# Editing a nanobody against the major curlin subunit

The target was the major curlin subunit of Escherichia coli O157:H7: GVVPQYGGGGGNHGGGGNNSGPNSELNIYQYGGGNSALALQADARNSDLTITQHGGGNGADVGQGSDDSSIDLTQRGFGNSATLDQWNGKDSHMTVKQFGGGNGAAVDQTASNSTVNVTQVGFGNNATAHQY

The starting nanobody, numbered sequentially along its chain, was: DVQLVESGGGLVQPGGSLRLSCAASGFTFSDYNMGWFRQAPGKEREFIGAIDGGDGDTFYAISEKGRFTISRDNSKNTLYLQMNSLRPEDTAVYYCAKTKDSGGRSLRRWVYWGQGTLVTVSS

Here is the predicted structure of the unmutated complex.
């Protein structure tokens, strides 16, 4: 189906001069059937957001609003679900990997200079992480 | 119950301006992100921008920056959308929305919606 996407910020936060714009990337790769991804990258300079879905029925809802930061989500299998939010931070990194079926992850990250890693292998695993 | 009531829509000529309001009730207004969406005929609902509950910072979809300004008045439980330099493609029903939680950027957090107010931009 149609997946709404909102790219990196529409202009400079804080002015012109040395700022070459947001320089952010938002990439969604979907392989298989019935995968859905919603992503919003806003107020996120020099940041990368990548969603990769293999299989079927996987779902992702990812928001990024931190600078110099990254989110990398990989879902392989069936019915895996992730709700990921990263905002008000700088140099923040989030990696989520879900391999199998029915795994769920919810991650909120506002901490700067920080990393969150979640790896789920199997069936029906659930993870909730908050890093502030 | 959460209630969001938009107002201020109407007919405006290209190049004109409108200010939309959203009266909110049923929750502690200042604690939540509030946002504006729109839906043109035959299209999916589109994010315009939002304002954080905490520090009041705004963020916008790339296509709307520079013409639209979101603000809030916590003393009046009211969210505003100032729209300038309006174009025919801005014709849509405009919706006020509230997140389930007090933070974040993910689109699924927007779970409470007003009934919408129609803006028509036509000469």
């Amino acid at each position: 189906g149609v997946v709404p996407q909102y790219g990196g910020g529409g202009g400079n936060h804080g002015g012109g001069g040395n700022n070459s714009g947001p320089n952010s990337e938002l990439n969604i790769y979907q392989y298989g059937g019935g995968n859905s991804a919603l992503a919003l990258q806003a107020d996120a300079r020099n940041s990368d957001l990548t969603i990769t879905q293999h299989g079927g029925g996987n779902g992702a809802d990812v928001g990024q609003g931190s600078d110099d930061s990254s989110i990398d989500l990989t879902q392989r299998g069936f019915g895996n679900s992730a709700t990921l939010d990263q905002w008000n931070g700088k140099d923040s990194h989030m990696t989520v990997k879900q391999f199998g079926g029915g795994n769920g992850a919810a991650v909120d990250q506002t901490a700067s200079n920080s990393t969150v890693n979640v790896t789920q292998v199997g069936f029906g695993n659930n993870a909730t992480a908050h890093q502030y | 119950d959460v209630q969001l009531v938009e107002s201020g829509g109407g007919l405006v000529q290209p190049g004109g301006s409108l200010r939309l309001s959203c009266a909110a009730s049923g929750f502690t207004f200042s604690d939540y992100n509030m946002g504006w969406f729109r839906q043109a005929p035959g299209k999916e609902r589109e994010f315009i921008g939002a304002i954080d509950g905490g520090d009041g910072d705004t963020f916008y979809a790339i296509s709307e920056k520079g013409r639209f300004t979101i603000s809030r008045d916590n003393s009046k439980n009211t969210l505003y959308l100032q729209m300038n330099s309006l174009r025919p493609e801005d014709t849509a029903v405009y919706y006020c929305a509230k997140t389930k939680d007090s933070g974040g950027r993910s689109l699924r957090r927007w779970v409470y919606w007003g009934q919408g107010t129609l803006v028509t931009v036509s000469s």

Every structure and binding outcome here came from prediction, and none was measured.

Round 1. Under the S106H edit in CDR3, predicted interaction with the target was as poor as before. Neither serine nor histidine gave a reliable placement on the target, so there were no contacts to compare. The starting design remained the current lead.

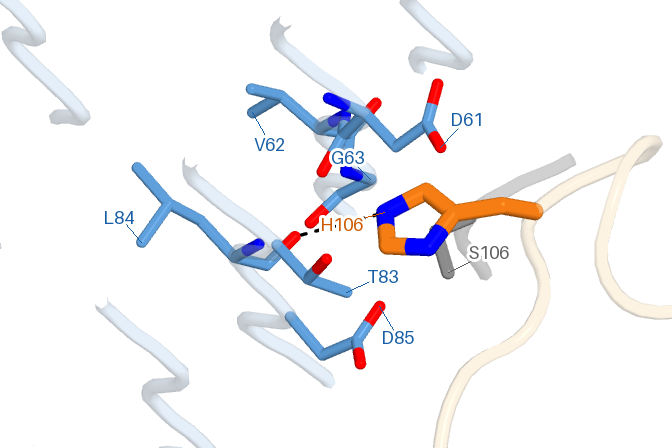
S106H is shown with target D61, V62 and D85, with the old side chain gray, the new one orange and target residues blue. Throughout, dashed lines are the polar contacts of just the one model drawn; the text follows the consensus of the predictions, so the two can differ.

Round 2. In the R105M variant, also in CDR3, modelled binding was stronger than in the current lead. The nanobody now took up a defined position, with M105 against target A42, Q64 and G65 and a backbone hydrogen bond to target D85. This small, uncharged patch probably suited a long nonpolar side chain better than a charged one. The edit was kept.

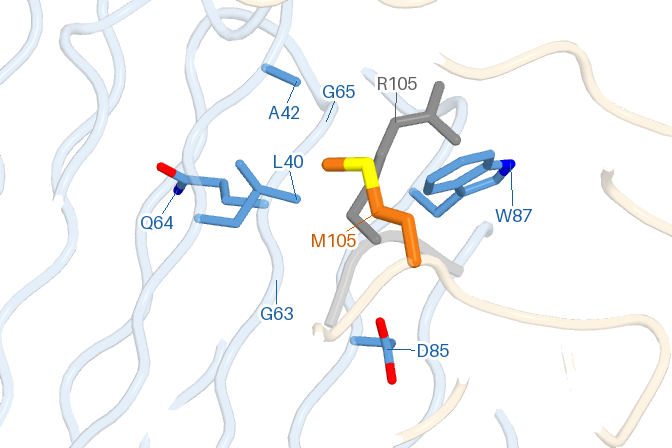
R105M is shown with target A42, Q64, G65 and D85.

Round 3. The verdict on S106Y was greatly reduced predicted binding. S106 had sat against target D61 and V62, making both side-chain and backbone hydrogen bonds with target D85. With tyrosine, the nanobody could no longer be placed reliably, suggesting that the site had little room for a ring. Serine stayed.

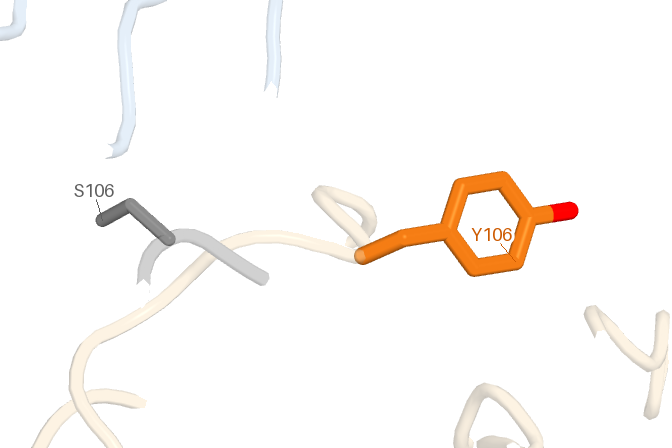
S106Y is shown with the old binder laid onto the new pose and no target residue near enough to draw.

Round 4. Under T58V in CDR2, predicted interaction was essentially unaffected. Threonine had only grazed target N12, H13 and D43, whereas the similarly sized valine rested on N12. The pose shifted, bringing binder D57, F59 and Y60 against target N88, A42 and Y6 respectively, while binder M105 lost A42. These changes may have cancelled out, and the edit was not kept.

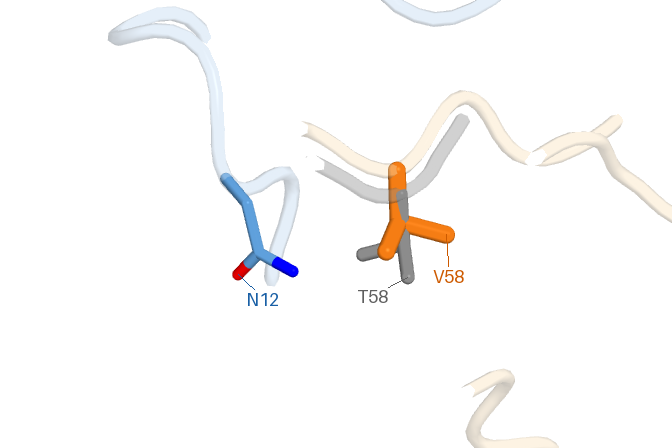
T58V is shown beside target N12.

Round 5. In the variant combining T58N and F59K in CDR2 with R109N in CDR3, computed binding was far weaker than in the current lead. Binder F59 had lain against target H13, and binder R109 had formed salt bridges with target D85 and D108. No convincing placement remained. Losing that charge pairing was a plausible cause, though the edits could not be separated. All were dropped.

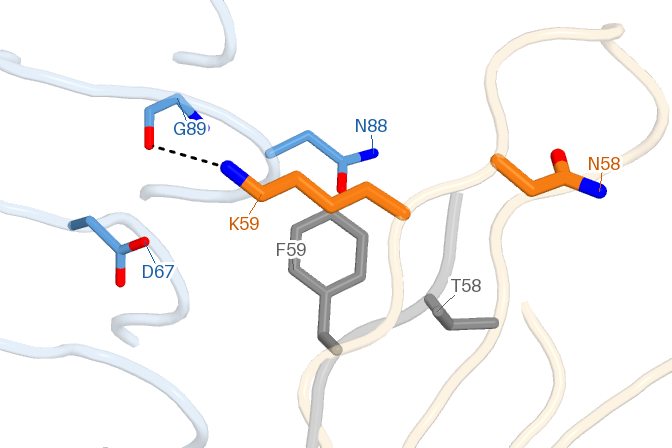
F59K and T58N are shown with target D67, N88 and G89, the old binder laid onto the new pose.

Round 6. The verdict on G54I and D57K in CDR2, together with G103R in CDR3, was improved predicted binding. Where glycine had made no lasting contact, R103 reached target D108 and Y132 and hydrogen-bonded to the tyrosine. Binder position 54 still had no steady partner, and K57 only brushed target N88, as aspartate had. Binder S106 gained a hydrogen bond to target D61, while binder F59 lost target H13 and binder R109 lost its bridge to target D108. An arginine beside an acidic residue looked the likeliest contributor, but it was never tested alone. All three edits were carried forward.

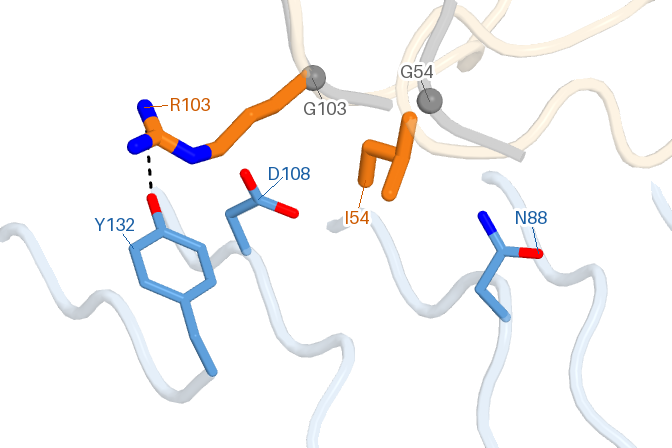
G103R and G54I are shown with target N88, D108 and Y132.

Round 7. Under F59V, R108M and R109Y, interaction was predicted to be strongly disfavoured. Binder F59 had rested on target G65, W87 and N88. In CDR3, R108 had contacted target L38 and D61, and R109 had paired with target D85. The variant had no dependable pose, perhaps because it removed two positive charges facing aspartates, along with the ring beside W87. The current lead stood.

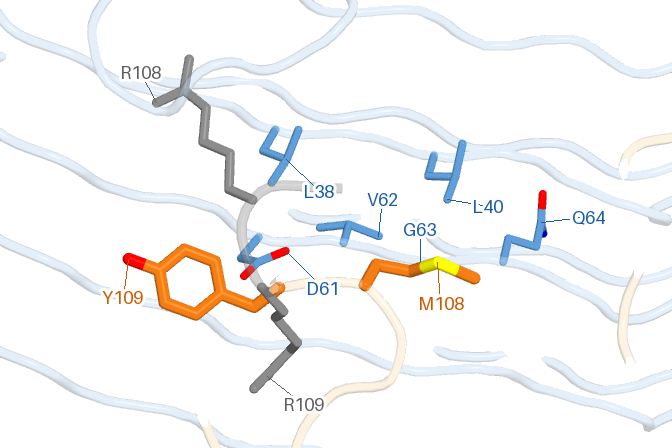
R108M and R109Y are shown with target L38, L40 and D61, the old binder laid onto the new pose.

Round 8. In the G104Y variant, modelled binding was much weaker than in the current lead. This CDR3 glycine had only skimmed target D85, W87 and D108, yet tyrosine left the complex without a reliable arrangement. The loop may have needed glycine's small size or backbone freedom here. Glycine was retained.

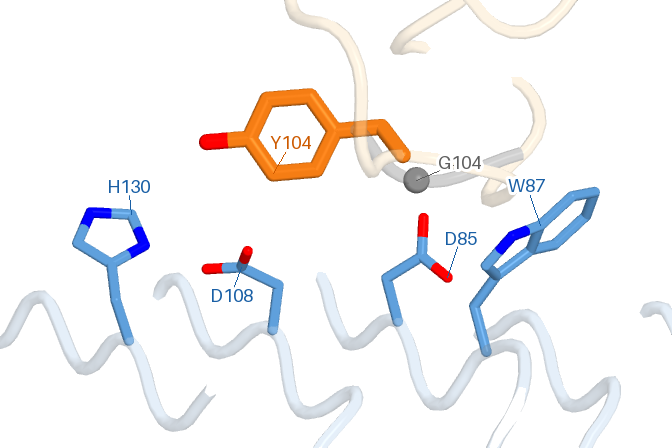
G104Y is shown with target D85, W87, D108 and H130.

Round 9. The verdict on N33P in CDR1 was better predicted binding. Neither residue touched the target consistently, but the pose shifted and binder R103 gained contact with target H130. Proline may have acted indirectly by stiffening its loop, though the contacts did not establish a cause. The edit joined the current lead.

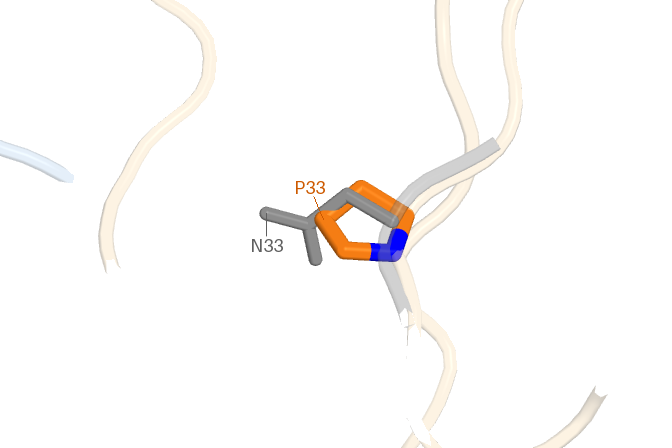
N33P is shown with no target residue close enough to draw.

Round 10. Under M105F, predicted interaction was about the same. Methionine by now leaned on target W87. Phenylalanine kept that contact and the backbone hydrogen bond to target D85, and also spread over target L40, A42, G63, Q64 and G65. Binder Y60 met target H13 and binder I62 met target Y6 and G8, but binder S106 lost its hydrogen bond to target D61. The patch apparently accepted either large hydrophobic side chain, with no net gain from the broader contact. Methionine stayed.

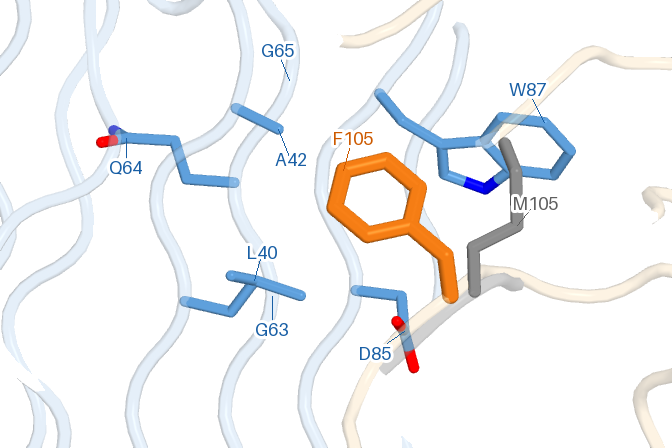
M105F is shown with target L40, A42, G65, D85 and W87.

Round 11. In the variant with F59R, M105V and L107K, computed binding fell far below that of the current lead. Binder F59 and M105 had both touched target W87, while L107 in CDR3 had covered target L38 and L40. No trustworthy pose survived. Placing charges against these hydrophobic surfaces probably hurt, and the shorter valine may have too. None of the edits was kept.

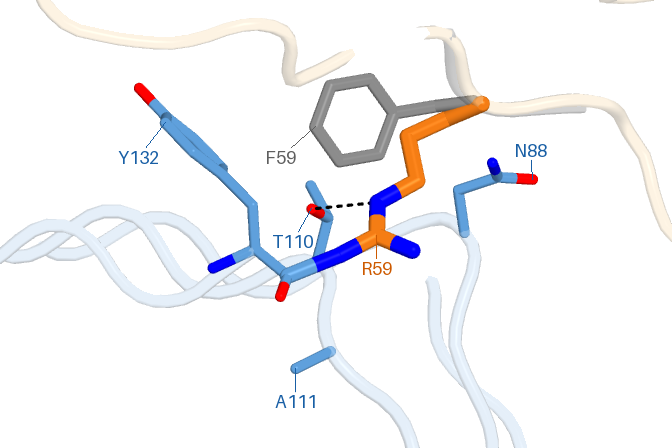
F59R is shown with target N88, T110, A111 and Y132, the old binder laid onto the new pose.

Round 12. The verdict on K100R in CDR3 was slightly improved predicted binding. The charge was conserved, and neither side chain held a steady contact. As the pose shifted, binder R103 left target H130, settled against target Y132 and hydrogen-bonded to both it and target T110. The small benefit therefore seemed indirect. The edit was carried forward.

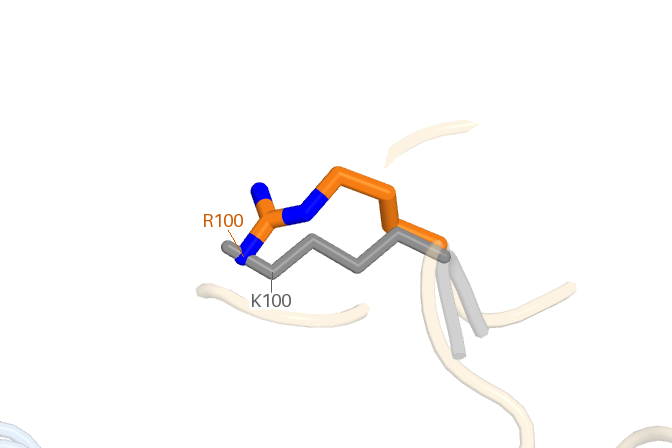
K100R is shown with no target residue within drawing distance.

Round 13. Under I54G, R103Y and M105F, interaction was predicted to be disfavoured. Y103 lay against target D108 and H130 but lacked arginine's salt bridge to D108 and hydrogen bonds to target T110 and Y132. Binder F105 made the same broad contacts as in round 10, and position 54 still made no steady ones. The pose moved, bringing binder P33, F37 and E44 to target W87, Y6 and H13 respectively, while binder R108 lost a hydrogen bond to target S36. Since M105F alone had been neutral, losing the arginine was the likeliest explanation, although I54G could not be excluded. The current lead was retained.

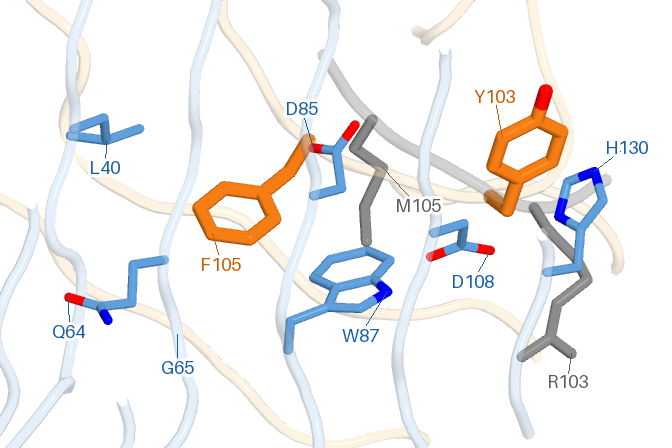
M105F and R103Y are shown with target L40, W87, D108 and H130.

Round 14. In the variant with F59G, M105P and L107K, modelled binding was far weaker than in the current lead, and the placement became uncertain. Glycine removed the ring that had met target G65 and W87, proline constrained the backbone beside target D85, and lysine put a charge where leucine had met target L38 and L40. Any of these could have been responsible, and all were discarded.

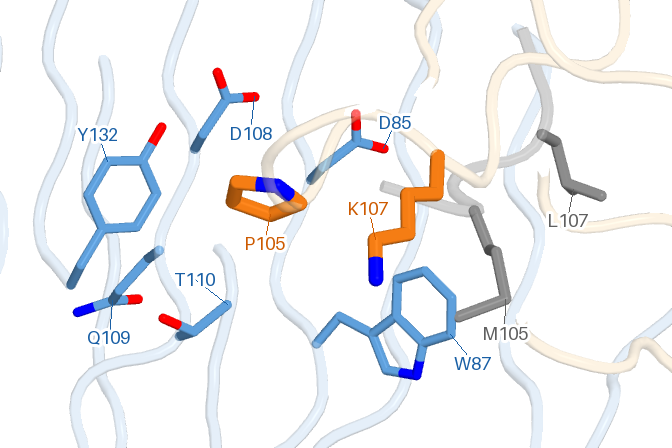
M105P and L107K are shown with target D85, W87, D108 and Y132, the old binder laid onto the new pose.

The best design came from round 12 and carried N33P, G54I, D57K, K100R, G103R and R105M: DVQLVESGGGLVQPGGSLRLSCAASGFTFSDYPMGWFRQAPGKEREFIGAIDGIDGKTFYAISEKGRFTISRDNSKNTLYLQMNSLRPEDTAVYYCAKTRDSRGMSLRRWVYWGQGTLVTVSS

Its predicted binding was far better than that of the starting design, with moderate confidence in the interface.

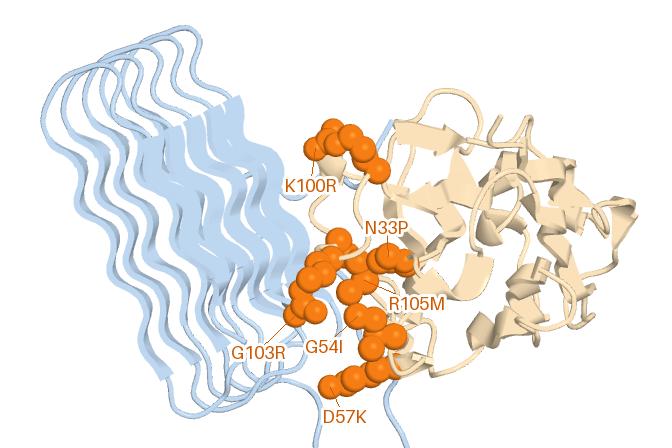
The final complex is shown with the target pale blue, the binder pale orange and side chains that differ from the start as orange spheres.

The predictions favoured a CDR3 lying against the target's strands, with backbone hydrogen bonds to target D61 and D85. Within that loop, they favoured arginine at 103 for target D108, T110 and Y132, glycine at 104, and methionine or phenylalanine at 105 beside target W87. A small polar serine at 106 linked target D61 and D85. Binder L107 covered target L38 and L40, while binder R108 and R109 faced target D61 and D85, though these three were only edited in combinations.

Outside CDR3, binder F47 and F59 supplied aromatic contacts with target L40 and W87, and binder D52 and the Y60 backbone hydrogen-bonded to target N88 and D43 respectively. Binder P33 and, slightly, R100 helped without steady contact. The predictions argued against bulky rings at binder positions 104 and 106, a return to arginine at 105, and combinations that stripped the interface arginines or put charges on the hydrophobic contacts.